# Designing a minibinder for Cas2

The target is the CRISPR-associated endonuclease Cas2 from Ruminobacter.

Target sequence: MIGGVMMSDNNPKYVICYDVSDDKRRRSLVRCLNFYGDRVQGSVFEAFLDPDLLDEMQFKISKIIDDRTDSVFIYPLNGVTEALVKRMGANNYDVPERSSFFIM

Starting binder: GIEFTKTEFKSSNVKYYEIIARKNGERVATFLIFQNSDGLFTIVMIKHEGDNIEVVERVPEEELEEVVKELVEKYLQ

Folding the sequences together gives this model.
């Protein structure tokens, strides 16, 4: 920090990835995500969100997607060592298995 | 060198992986790799020294490791 003040955006950054096959729901989701952030490429967005905006976005996404067929991943970058992935919709998962697989 | 930690998440519907790249204990990149409904994968590389994100779409599962290695060589050297 310079003088105790950061000179960059202080809101946490999120990466949002989706897989929504229905055209109408996908268009609605994209409209929602464009309100909060910006498309990076394809089905991937980025956004800088404080906790209130994050909660608001998650609520809106939950009203748009079909939780039986659609998937949205929200990946927080502010806790890069133990990031908690927010998974919405069809993404149920088992207990994760960790491994180290190469050093380059 | 760079150390990698892979976490595999499975569900009845999808596979996805998180790969964390560390140099001297600090995260330098995160790869989010998830399976799309067509069975192919999307790789999202997040480079942590900025807001640089690289996306590679429509990757067959057998090519995932090679694409990650190519991204590492291109961006993390």
């Amino acid at each position: 920090m310079i003088g105790g003040v950061m000179m960059s955006d202080n809101n946490p950054k999120y990466v949002i990835c989706y897989d929504v096959s229905d055209d109408k729901r996908r268009r609605s989701l994209v409209r929602c995500l464009n309100f909060y952030g910006d498309r990076v490429q394809g089905s991937v967005f980025e956004a800088f969100l404080d906790p209130d905006l994050l909660d608001e976005m998650q609520f809106k996404i939950s009203k748009i997607i079909d939780d039986r067929t659609d998937s949205v991943f929200i990946y927080p970058l502010n806790g890069v060592t133990e990031a908690l992935v927010k998974r919405m919709g069809a993404n149920n998962y088992d207990v994760p298995e960790r491994s180290s697989f190469f050093i380059m | 060198g760079i150390e990698f930690t892979k976490t595999e998440f499975k569900s009845s519907n999808v596979k996805y992986y998180e790969i964390i790249a560390r140099k001297n204990g600090e995260r330098v990149a995160t790869f989010l790799i998830f399976q799309n409904s067509d069975g192919l994968f999307t790789i999202v590389m997040i480079k942590h020294e900025g807001d640089n994100i690289e996306v590679v779409e429509r990757v067959p599962e057998e090519e995932l490791e090679e694409v990650v290695k190519e991204l590492v060589e291109k961006y993390l050297q």

Every structure and binding effect here is a computed prediction, not a measurement.

## Round 1

Q: Are the binder replacements Y16→F and N36→R, taken together, neutral for predicted binding?

A: No, they are beneficial, and both carry forward. On strand 2, F16 keeps the tyrosine's contact with target F73 and adds V85. On strand 3, N36 only grazed target D19, whereas the longer, positive R36 forms a salt bridge with it and hydrogen bonds to target S43 and the target's Y18 backbone. Either replacement could account for the gain.

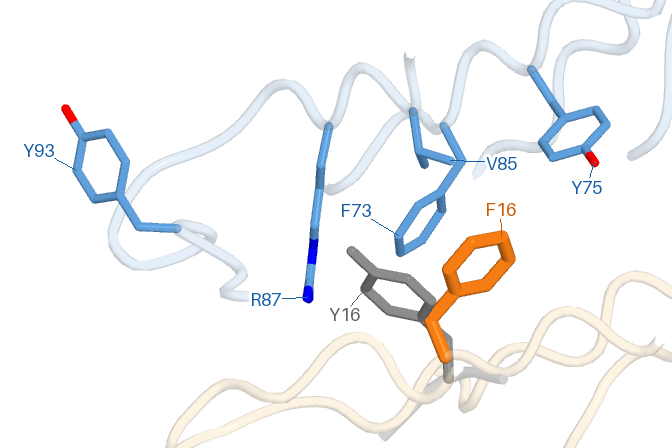
Y16→F near target F73, Y75 and V85, with the old side chain gray, the new one orange and target residues blue. The close-ups each come from a single predicted structure, whose polar contacts are dashed; only those that persist from model to model count as bonds in the text.

## Round 2

Q: With E18→Y and D51→G, is the binder predicted to be stronger or weaker than the best design so far?

A: Weaker, so both are dropped. On strand 2, the tyrosine keeps the glutamate's hydrogen bond to target Y75 and removes a negative charge near target E82. On strand 5, however, glycine gives up D51's salt bridge with target K13. Their separate effects are unclear.

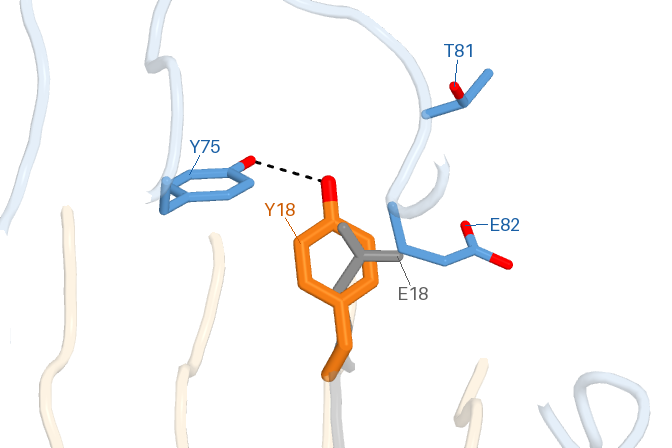
E18→Y with target Y75, T81 and E82.

## Round 3

Q: Gain, loss or no change in predicted binding from K6→M with E18→Y?

A: Loss, and neither is kept. On strand 1, M6 retains the lysine's contact with target F101 and one of two hydrogen bonds to target S99. The new tyrosine touches target Y75 and E82 and bonds to the target's T81 backbone. These contacts do not clearly explain the decline.

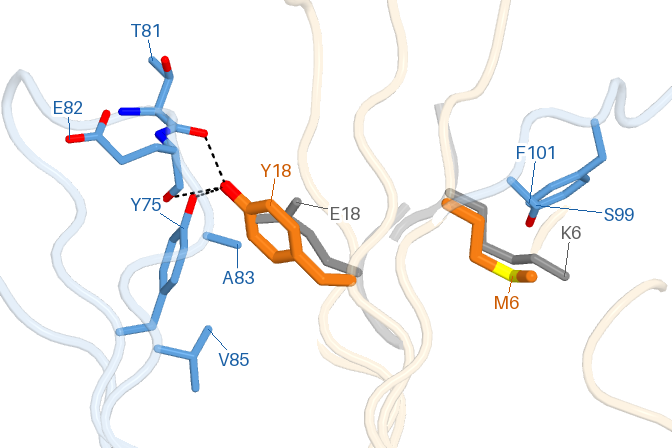
E18→Y and K6→M with target Y75, T81, E82, S99 and F101.

## Round 4

Q: Claim: F4→I, F9→Y and L32→F improve on the best design so far. Agree or disagree?

A: Disagree; predicted binding is worse, and the set is discarded. On strand 1, I4 touches target M104 but loses the phenylalanine's backbone bond to target F101 and contact with I103. Position 9 lets go of target V85 and P96. On strand 3, F32 keeps target Y75 but loses V15. Any of these could contribute.

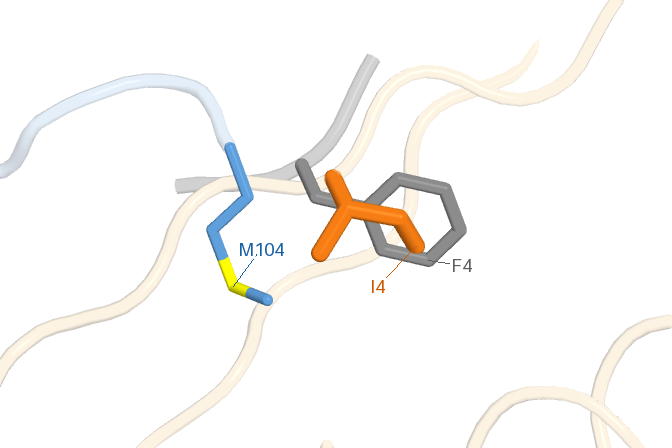
F4→I near target M104, with the old binder laid onto the new pose.

## Round 5

Q: Would R36→K hurt how this binder is expected to stick to the target?

A: No, it should help, and K36 joins the best design so far. Lysine keeps the hydrogen bonds to target S43 and the target's Y18 backbone, and rests against target D19 without arginine's salt bridge. That bridge appears dispensable, and the slimmer tip may fit these polar groups better.

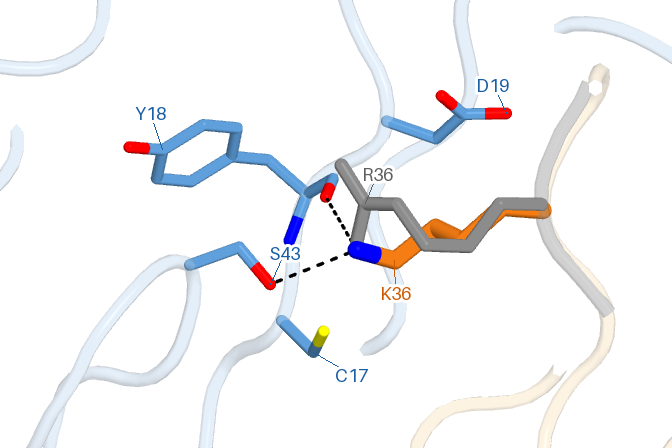
R36→K with target C17, Y18, D19 and S43.

## Round 6

Q: Does E18→Y alone cost us any predicted binding?

A: Yes, binding is lost, so E18 stays. The ring keeps the hydrogen bond to target Y75 and lies against target T81 and E82. Elsewhere, binder K10 loses its salt bridge to target E97, and binder F4 and K69 leave target M104. In this setting, relieving a charge repulsion may not repay those shifts.

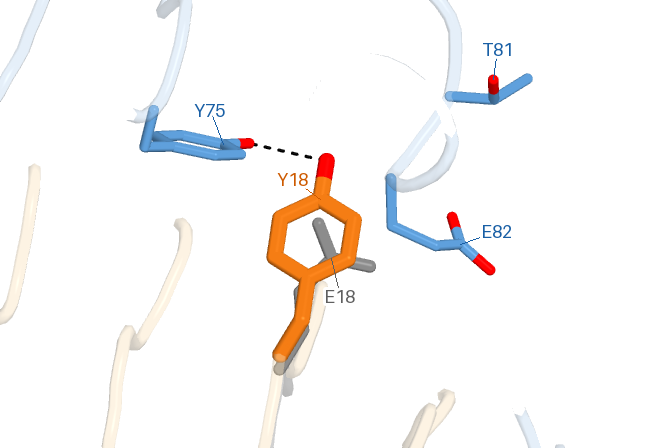
E18→Y beside target Y75, T81 and E82.

## Round 7

Q: Is T7→W neutral as far as predicted binding goes?

A: No, it is detrimental, and T7 stays. This strand 1 position touches target R98 with either side chain, so the large ring finds no new partner. The binder's links to target E97 and M104 disappear, suggesting that the bulk unsettles the target's tail.

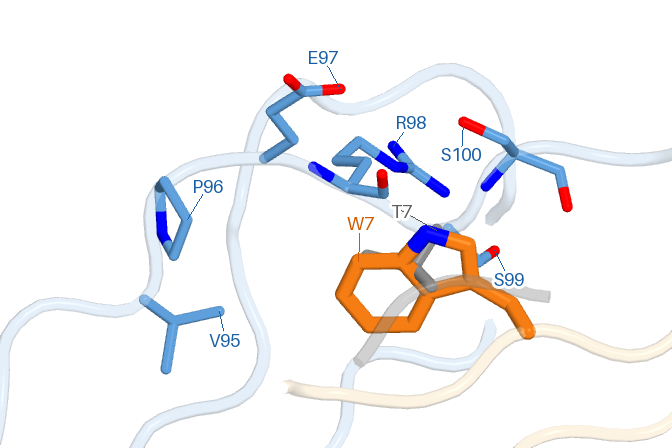
T7→W beside target P96, E97, R98 and S99.

## Round 8

Q: Is the variant with L32→Y and V55→T expected to bind more strongly or more weakly than the best design so far?

A: Far more weakly, and it is dropped. Previously, L32 met target V15 and Y75, while V55 on strand 5 met target Q41 and V44. Adding hydroxyls to these greasy contacts could be costly, but the variant's placement is too uncertain to say what either new side chain does.

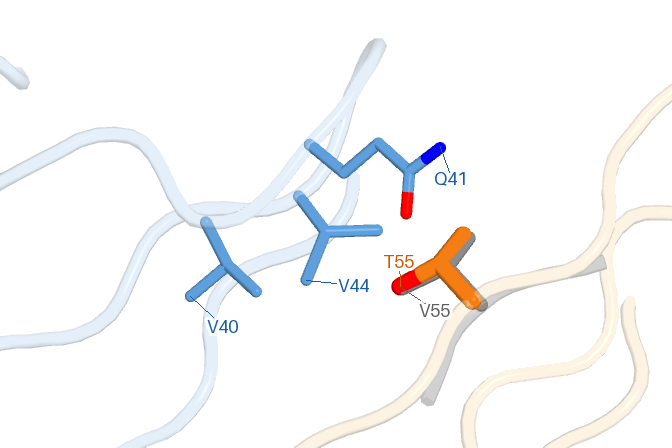
V55→T near target V40, Q41 and V44.

## Round 9

Q: Gain, loss or no change in modelled binding from F9→N, I53→F and E65→Q?

A: Loss, so none carries forward. The small, polar N9 gives up the phenylalanine's hold on target Y93 and P96. On strand 5, F53 adds target K13, V15 and E46 to the isoleucine's V40 contact. In the helix, Q65 loses a faint touch on target I103. The lost hydrophobic contact at 9 is a plausible but unproven cause.

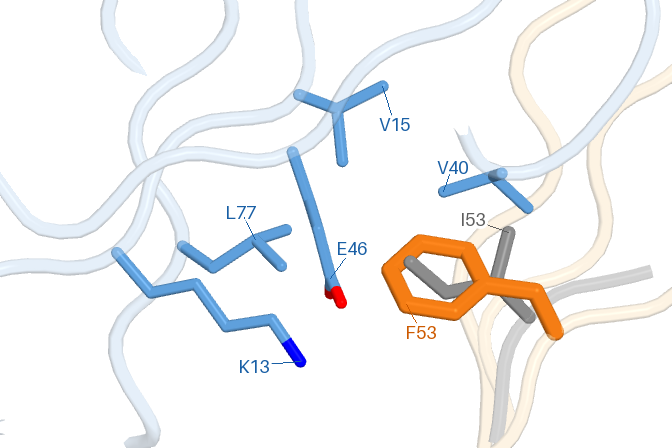
I53→F with target K13, V15, V40, E46 and L77.

## Round 10

Q: Claim: E65→L with K69→S binds better than the best design so far. Agree or disagree?

A: Disagree; the prediction is about equal, and neither is adopted. E65 brushed target I103 and K69 rested on target M104, while their replacements make no lasting contact. These helix positions seem to contribute little, though a new salt bridge from binder D51 to target K13 may compensate.

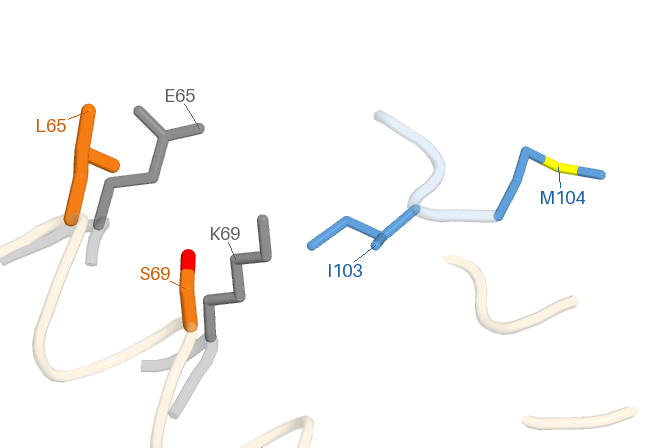
E65→L and K69→S near target I103 and M104.

## Round 11

Q: Would E8→D, I20→A and D51→E hurt predicted binding?

A: Yes, they are expected to hurt, and are set aside. On strand 1, D8 loses the backbone bond to target E97. On strand 2, the small A20 no longer reaches target E82. The longer E51 gains a salt bridge with target K13, apparently too little compensation. Aspartate is also a poorer strand former than glutamate, which may contribute.

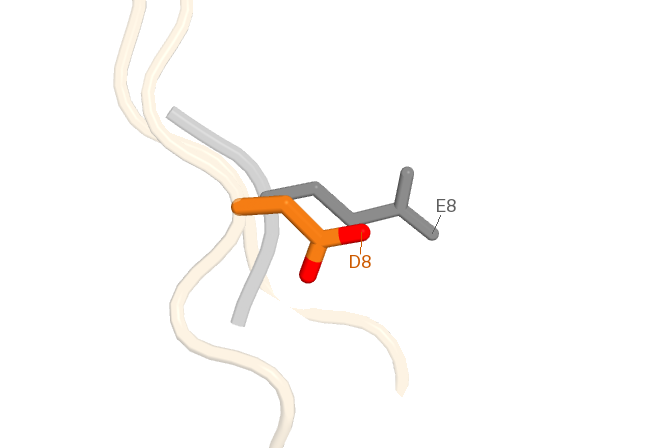
E8→D, with the old binder laid onto the new pose and no target residue close enough to draw.

## Round 12

Q: Does L32→F alone cost anything in computed binding?

A: Yes, binding is lost, so L32 stays. Leucine sat against target V15 and Y75, and phenylalanine holds neither consistently. Both are hydrophobic, so shape is the likely problem: a rigid ring may fit this part of the target's sheet poorly.

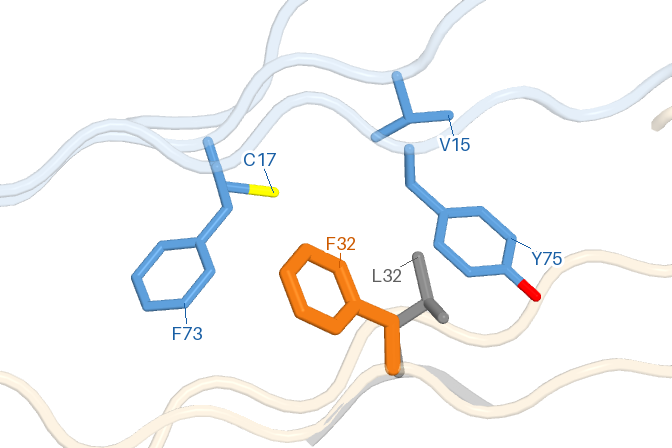
L32→F with target V15, C17, F73 and Y75.

## Round 13

Q: Is E18→F with V44→A a neutral change for predicted binding?

A: No, it is strongly detrimental, and both are discarded. F18 touches target Y75, T81 and E82, but its side chain cannot hydrogen bond to Y75. On strand 4, alanine loses the contact between binder V44 and the target's own V44. Either loss could matter.

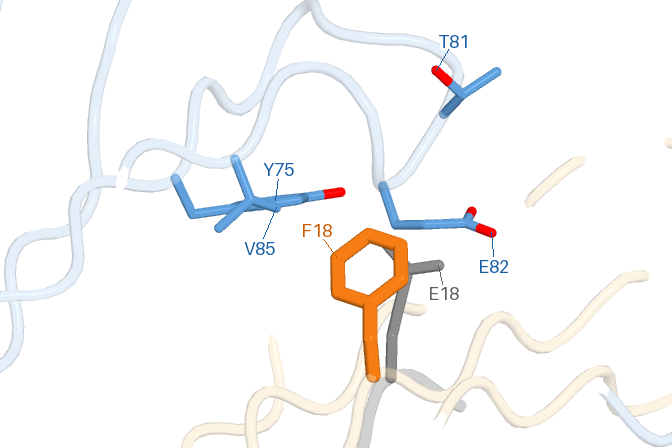
E18→F with target Y75, T81, E82 and V85.

## Round 14

Q: Is the F9→M variant predicted to be stronger or weaker than the best design so far?

A: Neither; it is about on par, and F9 stays. Methionine keeps target P96 and exchanges target Y93 for V85. Since the variants with more polar tyrosine or asparagine here fared worse, nonpolar character may matter more than a ring, although those carried other replacements.

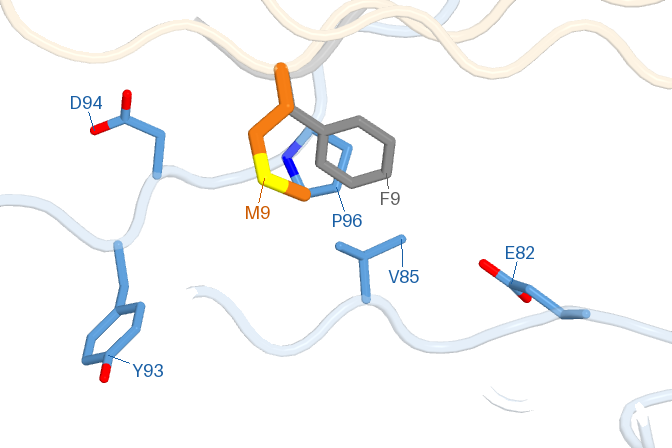
F9→M with target V85, Y93 and P96.

## Round 15

Q: Gain, loss or no change in expected binding from S37→K?

A: No real change, so S37 remains. This loop position keeps its backbone bond to target D19, while the serine's side-chain bond to D19 gives way to one with the target's T69 backbone. It looks like an even trade.

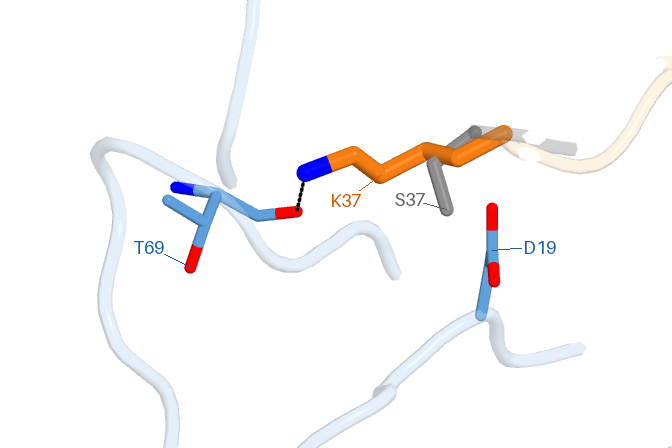
S37→K with target D19 and T69.

## Round 16

Q: Claim: the K36→V variant outbinds the best design so far. Agree or disagree?

A: Disagree; it is predicted to bind far worse, and K36 stays. The short, nonpolar valine only skims target D19 and loses the bonds to target Y18 and S43. Nearby, binder F34 loses target F73, and binder S37 loses its backbone bond to D19. A long hydrogen-bond donor at 36 seems to anchor this region.

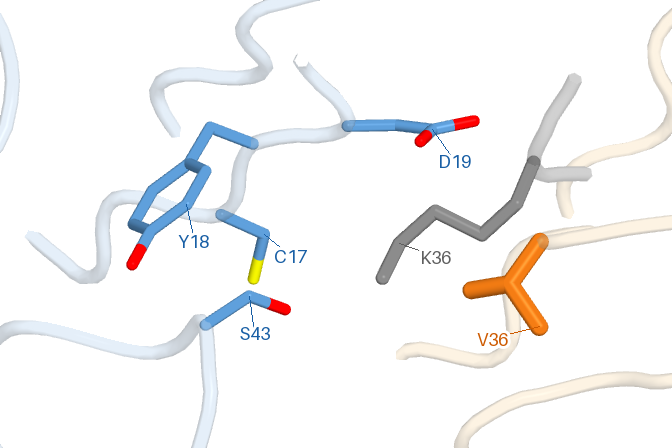
K36→V with target C17, Y18, D19 and S43.

## Round 17

Q: Would K6→S hurt the binder's modelled grip on the target?

A: No, it likely has no real effect, and it is not adopted. Lysine made backbone bonds to target S99 and touched target F101, whereas serine only brushes that stretch. Those contacts may be dispensable, or offset by new ones from binder T42 to target C17 and binder E57 to target G42.

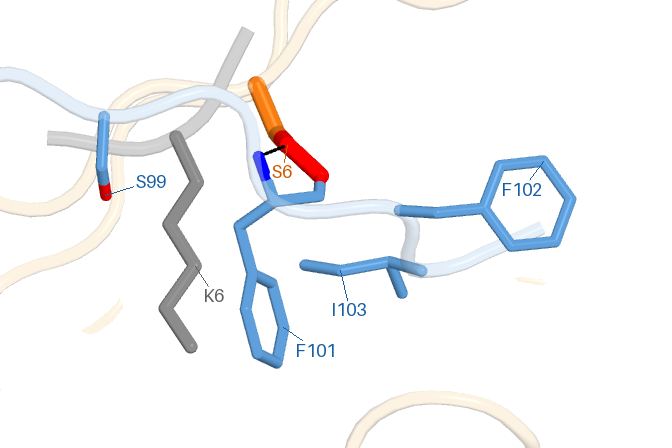
K6→S with target S99, F101, F102 and I103.

## Round 18

Q: Do G1→M, K6→M and E18→Y together cost us any predicted binding?

A: No, they gain binding, and all three carry forward. At the binder's tip, M1 lightly touches target I103 and M104, where glycine had no stable contact. M6 trades target S99 and F101 for F102. Binder Y18 keeps the bond to target Y75 and rests against E82. The methionines may suit the target's hydrophobic tail, but no single replacement earns the credit: round 3 lacked M1 and also had arginine at 36.

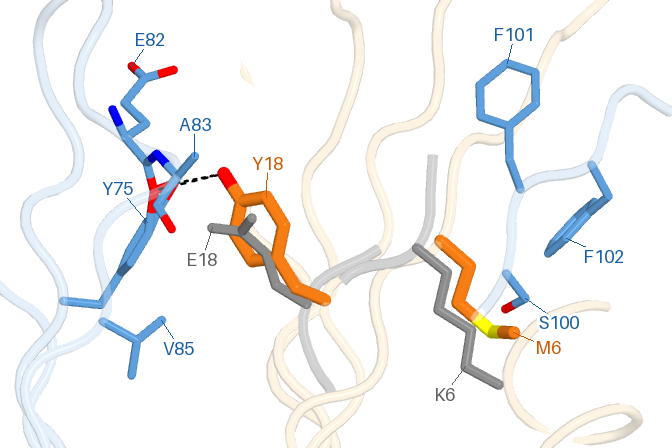
E18→Y and K6→M with target Y75, E82, F101 and F102.

## Round 19

Q: Is V14→K with V44→A neutral for computed binding?

A: No, it is highly detrimental, and both are dropped. On strand 2, K14 trades the valine's contact with target N91 for a salt bridge with target D19. Binder K36 loses its bond to the target's Y18 backbone, perhaps because the lysines compete. A44 scarcely reaches target V44. Both variants containing V44→A fare much worse, which casts suspicion on it without isolating it.

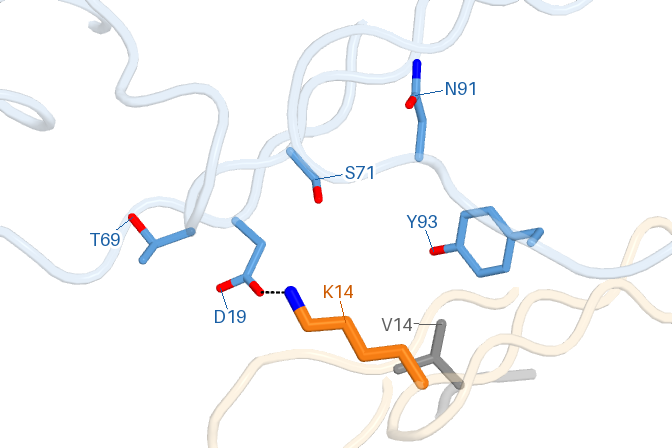
V14→K with target D19, N91 and Y93.

## What the predictions favor

The best design overall comes from round 18. It carries G1→M, K6→M, Y16→F, E18→Y and N36→K, and is predicted to bind far better than the start, with a confidently modelled interface.

Final binder: MIEFTMTEFKSSNVKFYYIIARKNGERVATFLIFQKSDGLFTIVMIKHEGDNIEVVERVPEEELEEVVKELVEKYLQ

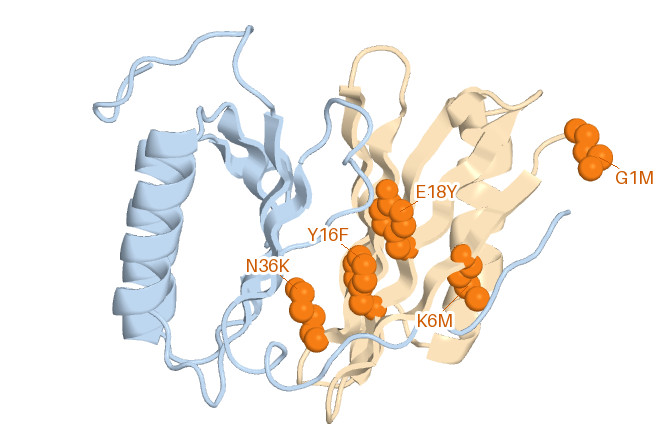
The whole final complex, with the target pale blue, the binder pale orange and side chains that differ from the start as orange spheres.

The clearest preference is for a long, positive hydrogen-bond donor at binder position 36, facing target Y18, D19 and S43. Lysine does better than arginine, and valine does far worse.

Across the target's sheet, the predictions favor well-fitted hydrophobic side chains: binder L32 against target Y75 and, less certainly, valines at 44 and 55 against target V44. Binder F16, F34, I46 and I53 extend this surface, though none was tested alone. Position 18 bonds to target Y75 as glutamate or tyrosine, but tyrosine appears in an improved design only alongside both methionines.

Along the target's tail, phenylalanine or methionine suits binder position 9, and threonine beats tryptophan at 7. Positions 6, 37, 65 and 69 tolerate some change. The predictions argue against aromatic rings at 32, a short nonpolar residue at 36 and, more tentatively, shrinking binder V44 or adding a second lysine near target D19.